Engineer: The target is a DUF1353 domain-containing protein, with this sequence: MSRYTDLHGWWVETDTGFRTIKPIFWEVGRKGSRLWVIVPIGYDFDVSIPVWARWLFDPRDPRYLKAAALHDWLLDDEWERVTAGGIFNRALRADGVGVLRRLAMTLAVVLFRFG

The starting minibinder is: MSESDKRFNKAFGKWVDENYRAFIKLLAEENGISEEEAKKLFDEKSLGPLNSFIYYVIARHPKFMEEQAALQ

In silico complex, binder last:
């Protein structure tokens, strides 16, 4: 599990979304699992939430950005959707998102594919 | 933001909450523990219970969508 204490300073805004300027290191599952996902520097991502959900889930809320980058990366790396959704949920938890909000966000990304 | 989008979002949030509560009861029953202990088990770092919940909801998603379409 990664705990980046800063919500800013690892990303910049682009015309179409966001781009990493520092890598994201995420240890999947329990600490000590040694299964790491690394989102590289220079990776373009967005907050992939359905348009109808965006007024509820502010895509510019910095608490969501690391989870969004991680989730986009996992899908690009062809991870299974439910597993990627679970990792997304745990990344949101690590940045302080409450249980019901992160469940809703998780189900939105798993059930309503974004294009 | 359309009124249809706001209505759907509120319904989705309620549906997620209802399924979470129902799933916690099932998790508690299957593990022989209290619902409070099941909530802690669900929120542990392991992905097992969370993945099970996501599959639980996937099975129920078509009925939810059918019900929302009927309200149009």
């Amino acid at each position: 599990m990664s705990r980046y204490t800063d919500l800013h300073g690892w990303w910049v805004e682009t015309d179409t979304g966001f781009r990493t300027i520092k890598p994201i290191f995420w240890e999947v599952g329990r600490k000590g699992s040694r299964l790491w996902v690394i989102v590289p520097i220079g990776y373009d991502f967005d907050v992939s939430i359905p348009v109808w959900a965006r007024w509820l889930f502010d895509p510019r809320d910095p608490r969501y950005l690391k989870a969004a980058a991680l989730h986009d990366w996992l899908l690009d790396d062809e991870w299974e959707r439910v597993t990627a959704g679970g990792i997304f949920n745990r990344a949101l938890r690590a940045d302080g998102v409450g249980v019901l909000r992160r469940l809703a966000m998780t189900l939105a990304v798993v059930l309503f594919r974004f294009g | 933001m359309s009124e249809s989008d706001k209505r759907f979002n509120k319904a989705f949030g309620k549906w997620v909450d209802e399924n979470y509560r129902a799933f916690i009861k099932l998790l508690a029953e299957e593990n022989g523990i209290s619902e409070e202990e099941a909530k802690k088990l669900f929120d542990e770092k392991s992905l097992g219970p969370l993945n099970s919940f996501i599959y639980y909801v996937i099975a129920r998603h078509p009925k939810f969508m059918e019900e929302q379409a009927a309200l149009q």

Analyst: Every structure and effect here is a prediction, and none comes from measurement.

Engineer: What does E44W/Y55R do? The binder's loop residue E44 makes backbone hydrogen bonds to target R90 and R93, and Y55, in its third helix, rests on target V82.

Analyst: The pair is expected to enhance affinity and becomes the incumbent. W44 keeps only the R90 bond, while R55 stays against V82 and adds a salt bridge to target E80. Binder I58 also meets target V110. The new charge pair is a plausible cause, though neither mutation is isolated.

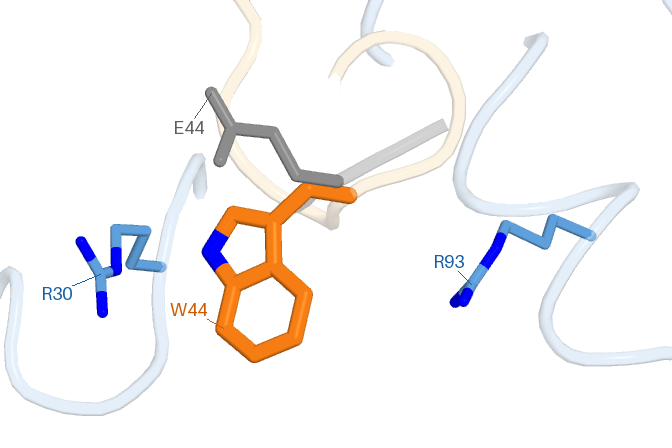
E44W beside target R30 and R93, with the old side chain gray, the new one orange and target residues blue. Here and below, any dashes link polar atoms that lie close in one sampled model; the discussion ignores those that don't recur across predictions.

Engineer: And F12L/K45H? In the binder's first helix, F12 touches target W52, A104, L107 and F112. Its loop residue K45 grazes target G29, R30, R90 and R93.

Analyst: This variant is predicted to destabilize the complex greatly. H45 leans on R30, but L12 retains only W52, and binder W15 and F53 lose target L111 and L107, respectively. Leucine probably cannot span the hydrophobic patch that the ring covers.

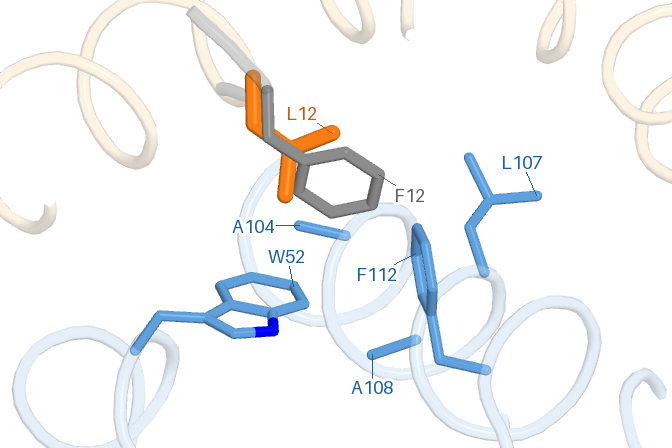
F12L among target W52, A104, L107, A108 and F112.

Engineer: What about V16A/L47F? Binder V16 sits against target L103, A104 and L107, and binder L47, in the third helix, against target G86.

Analyst: Expected affinity falls sharply. F47 reaches target V28, G29, I87 and R90, but A16 only brushes L107, and binder F12 loses target W52 and A104. The added contacts may not repay the loosened packing along the first helix.

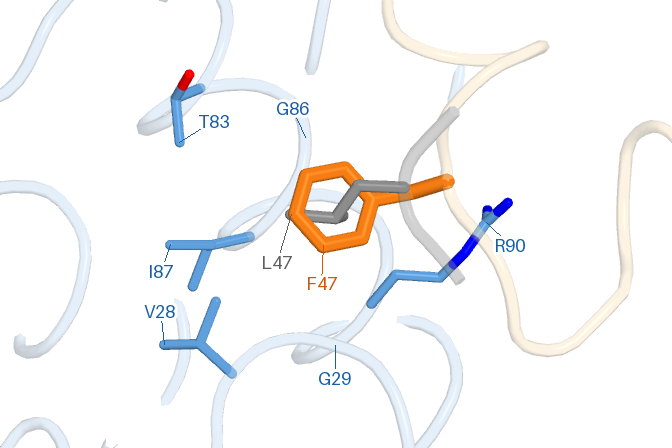
L47F with target V28, G29, G86, I87 and R90.

Engineer: How does D43L/K45R fare? Binder D43, in the second helix, forms salt bridges with target R90, R93 and R102, whereas binder K45 makes only glancing contacts.

Analyst: Predicted affinity is about the same, so the incumbent stays. L43 keeps a backbone hydrogen bond to R93 but loses the bridges, and R45 has no lasting partner. The contacts don't explain why this costs so little.

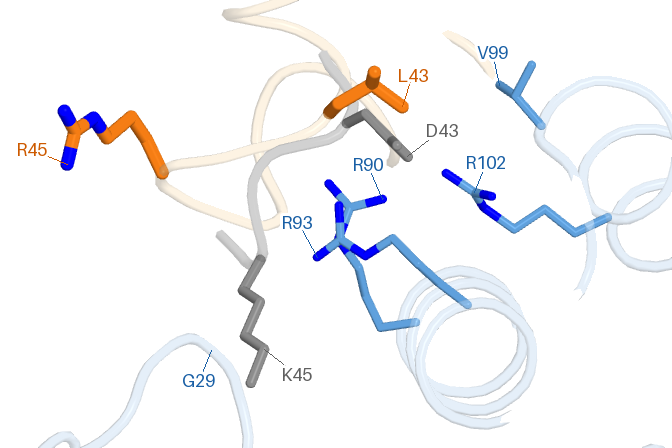
D43L/K45R near target G29, R90, R93 and R102.

Engineer: What happens with D5I/D17L? These first-helix aspartates touch target W52 and L100, respectively.

Analyst: The complex is predicted to be about as stable as before, and neither mutation is kept. Each new side chain has the same partner, while binder W44 loses its bond to target R90. Extra hydrophobicity here brings no evident benefit.

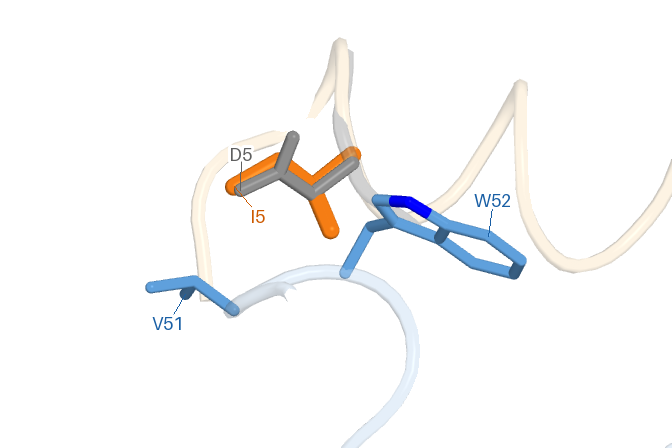
D5I beside target V51 and W52.

Engineer: And K45D/H61F? Binder K45 skims target G29, R30, R90 and R93, and binder H61, in the third helix, touches target L111.

Analyst: Together they are predicted to stabilize the complex, and both are carried forward. D45 lies against R30 and forms a salt bridge with R93. F61 covers target L111 and F112, and binder F12 gains L111, although binder M65 loses F112. An acid suits the arginines and a phenyl ring suits the hydrophobic patch, so either could contribute.

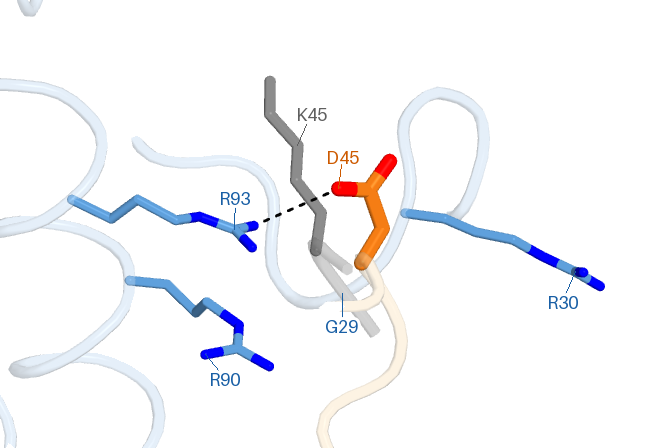
K45D among target G29, R30, R90 and R93.

Engineer: What does N9M/L50Q do? In the binder's first helix, N9 touches target W52 and W55. In its third, L50 touches target G86, N89 and R90.

Analyst: It is expected to reduce affinity. M9 adds target L56, while Q50 hydrogen-bonds to N89 and keeps R90 but leaves G86. Binder F42 loses its backbone bond to R90, and binder D43 its bonds to target R93. A polar residue at position 50 may unsettle that network.

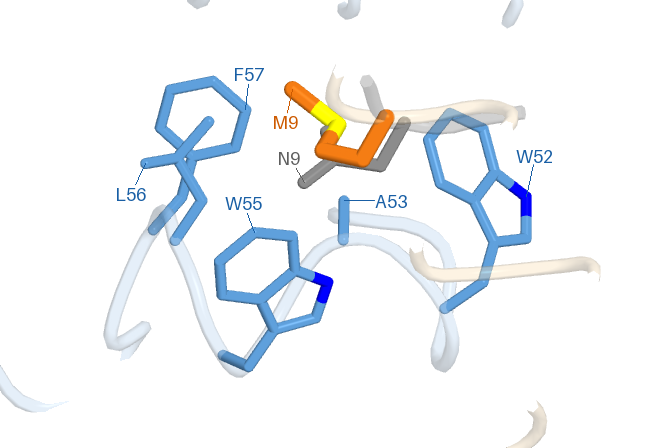
N9M with target W52, A53, W55, L56 and F57.

Engineer: How about I54F/R55I? Binder I54 nestles among target V82, T106, L107 and V110, and binder R55 contacts target E80 and V82.

Analyst: A large destabilization is predicted. F54 gains target G85 and G86 but gives up V110, and I55 has no stable contact. Binder F12 and I58 also lose target L111 and V110, respectively. Both the missing salt bridge and the ring's bulk could be responsible.

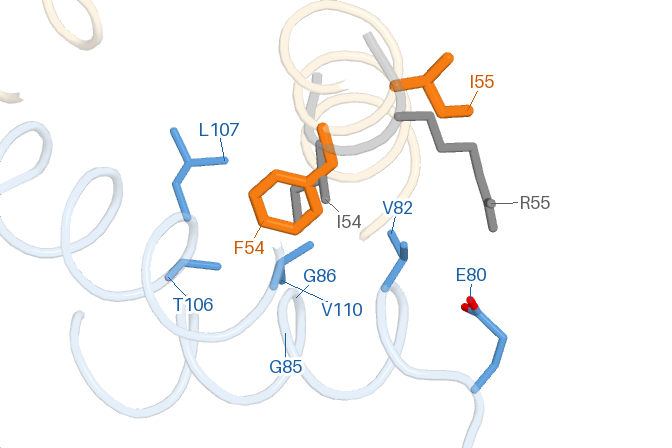
I54F/R55I with target E80, V82, G85, G86, T106, L107 and V110.

Engineer: And M1V/F42Y? The binder's terminal M1 touches target W52 and W55. Its second-helix F42 rests on target L103 and makes a backbone bond to target R90.

Analyst: These mutations are expected to reduce affinity substantially. V1 disengages, Y42 keeps the backbone bond but loses L103, and binder F12 loses target L107. Valine may be too short, and the tyrosine hydroxyl may fit poorly beside a leucine, but their effects can't be separated.

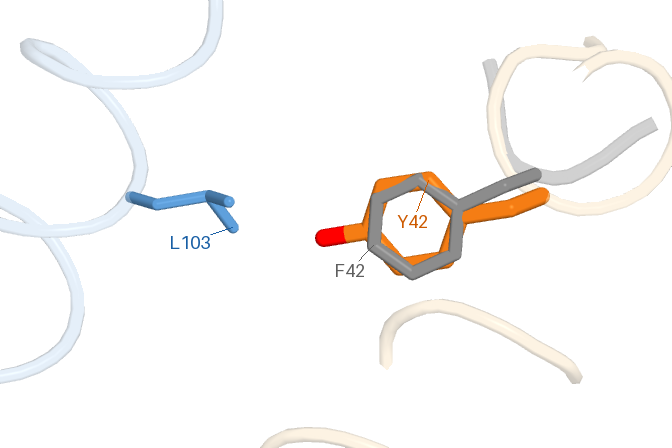
F42Y beside target L103.

Engineer: What comes of D43E/F53K? Binder D43 pairs with target R90, R93 and R102, and binder F53, in the third helix, lies on target L103 and L107.

Analyst: The variant is predicted to destabilize the complex severely. E43 retains just the backbone bond to R93, and K53 holds on to nothing. Binder F8 and F12 lose target F112, and F12 loses L107 too, although binder L47 and N51 gain target I87 and T83. Since D43L/K45R sheds the same bridges at little cost, the likelier problem is a charged lysine facing hydrophobic residues.

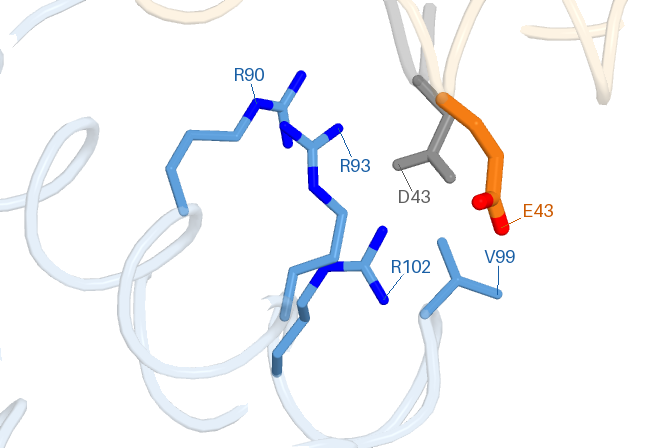
D43E near target R90, R93, V99 and R102.

Engineer: What about F12K/D45Q? Binder F12 now contacts target W52, A104, L107, L111 and F112, and binder D45 contacts target R30 and R93.

Analyst: Affinity is expected to be much reduced. K12 keeps only W52, and binder D5 and F8 lose that tryptophan. Q45 stays on R30 but trades the R93 salt bridge for a hydrogen bond to the backbone of target K31. As with F12L, removing the ring probably weakens the hydrophobic core.

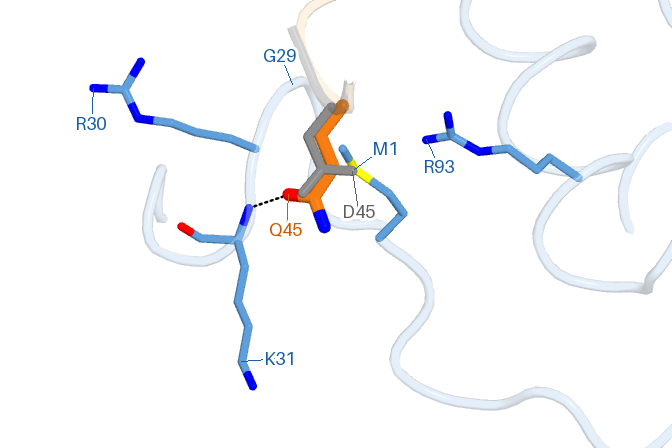
D45Q with target G29, R30, K31 and R93.

Engineer: And N9D/L50H? Binder N9 lies against target W52 and W55, and binder L50 against target G86, N89 and R90.

Analyst: The prediction is a strongly destabilized complex, with the binder shifted. D9 forms a salt bridge with target R101, and H50 only grazes target G86, N89 and T106. Binder F8 moves from W52 to target W55, L56 and A104. Either the new charge or the loss of leucine packing could drive the shift.

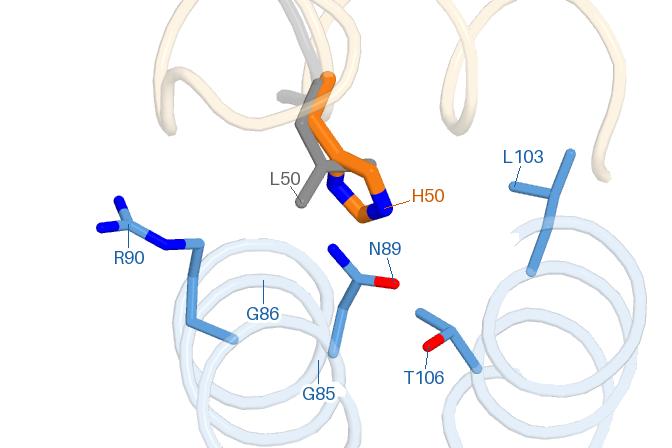
L50H among target G86, N89, R90 and T106.

Engineer: How does W44E/V57A do? Binder W44 makes a backbone bond to target R90, and binder V57, in the third helix, touches target L107.

Analyst: This pair is expected to enhance affinity, making it the new incumbent. E44, the starting residue, keeps the R90 bond, and A57 still touches L107, so the contacts don't explain the gain. Glutamate may suit the nearby arginines, or alanine may let the helix settle closer.

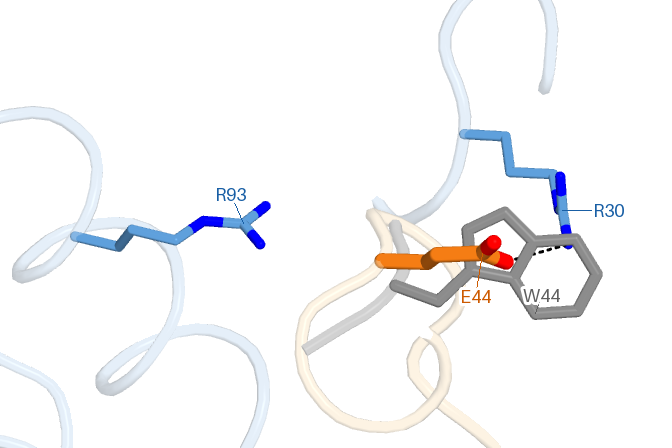
W44E beside target R30 and R93.

Engineer: What of N9M/S46L? In this incumbent, N9 touches only target W52, and the binder's loop residue S46 makes a backbone bond to target R90.

Analyst: No real change in affinity is expected, and the incumbent stands. M9 spreads over target W52, A53, W55, L56 and F57, while L46 exchanges the R90 bond for contact with target R30. A gain and a loss may cancel, or both may be minor.

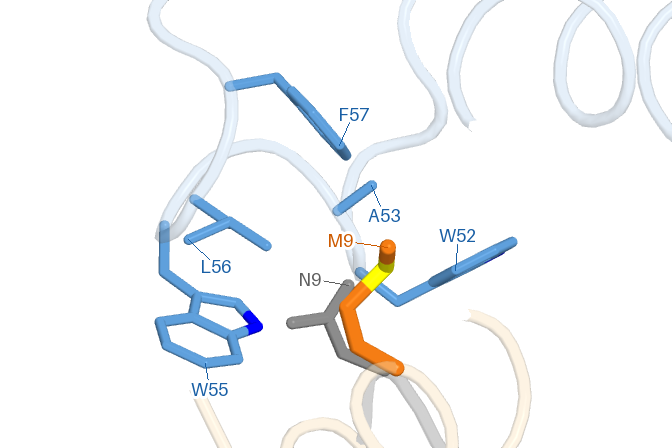
N9M among target W52, A53, W55, L56 and F57.

Engineer: And F12G/F61D? Binder F12 touches target W52, A104, L107, A108 and F112, and binder F61 touches target L111 and F112.

Analyst: They are predicted to destabilize the complex by a wide margin. Neither new residue keeps a steady contact, binder W15 slides from L111 to L107, and binder M1 and D5 lose target W55 and W52. Removing both rings probably leaves much of the hydrophobic patch uncovered, and glycine may also weaken the helix.

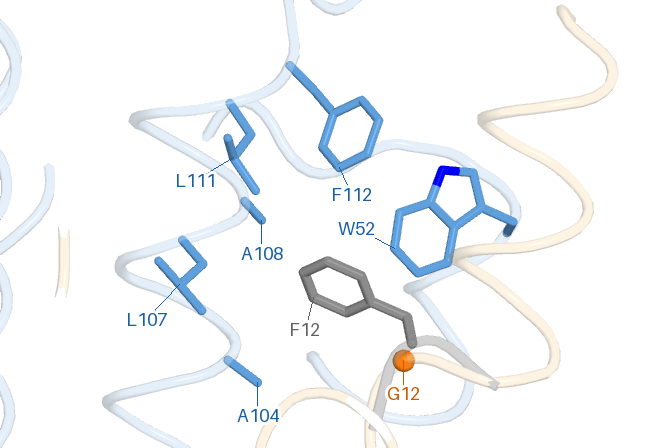
F12G with target W52, A104, L107, A108, L111 and F112.

Engineer: What does N9M/N31K do? Binder N9 touches target W52, while N31, further along the same binder helix, has no regular target partner.

Analyst: Predicted stability is essentially unchanged, so the variant isn't kept. M9 contacts target W52, A53, W55 and L56, and K31 stays uninvolved. Methionine thus seems tolerated without being helpful, which points to L50Q as the likelier liability in N9M/L50Q.

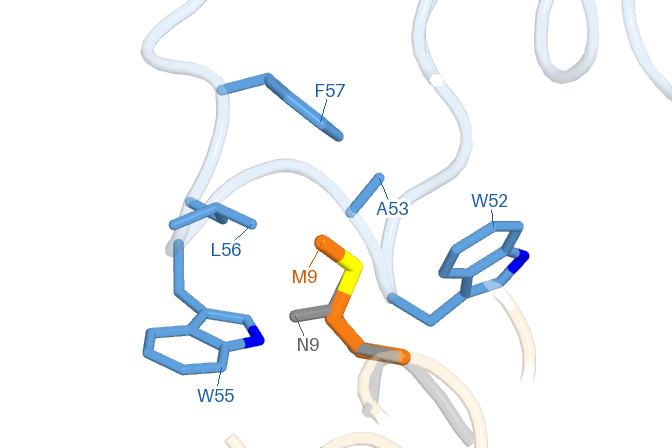
N9M beside target W52, A53, W55, L56 and F57.

Engineer: And S4K/N51I? In the binder's first helix, S4 has no consistent target contact. In its third, N51 touches target V82.

Analyst: Affinity is expected to hold level, and the incumbent remains. K4 finds no partner and I51 still touches V82, so the interface seems to gain nothing new.

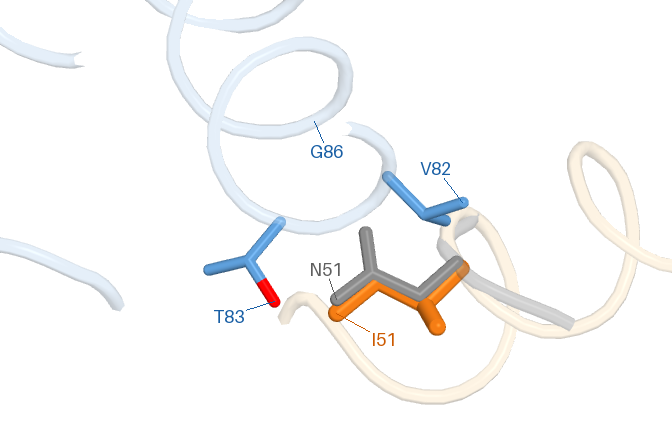
N51I near target V82, T83 and G86.

Engineer: Which design is best overall?

Analyst: The one carrying K45D/Y55R/V57A/H61F, with position 44 back to glutamate. Together these mutations are expected to enhance affinity greatly over the start, and the interface is predicted with confidence. Its sequence is: MSESDKRFNKAFGKWVDENYRAFIKLLAEENGISEEEAKKLFDEDSLGPLNSFIRYAIARFPKFMEEQAALQ

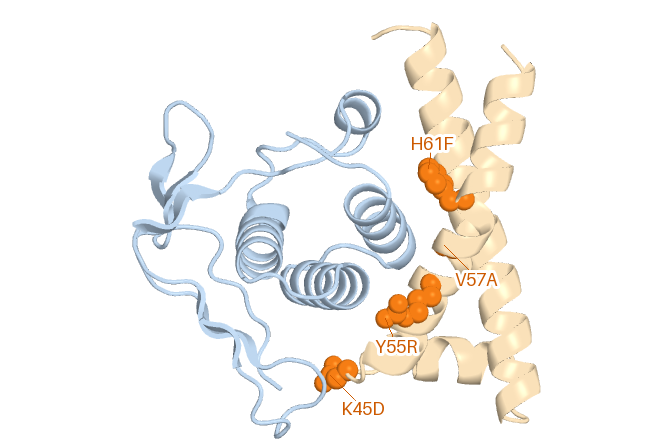
The final complex, with the target pale blue, the binder pale orange and side chains that differ from the start as orange spheres.

Engineer: What does this target want from a binder?

Analyst: The predictions favor hydrophobic cover for target W52, L103, A104, L107, V110, L111 and F112. The binder supplies it with phenylalanines at 12, 42, 53 and 61 and aliphatic V16 and I54, while a small alanine suffices at 57. They also favor binder L50 against target G86, N89 and R90, backbone bonds from binder positions 42 to 46 to target R90 and R93, and complementary charges: binder D45 by target R93 and binder R55 by target E80.

Because the mutations come in pairs, individual roles remain inferences. Still, the predictions argue against shrinking binder positions 12 or 16, enlarging 54, or placing polar or charged groups at 12, 42, 50, 53 or 61. Extra hydrophobicity at 5, 9, 17 or 51 offers no predicted gain, and new contacts elsewhere don't appear to compensate for a disturbed core.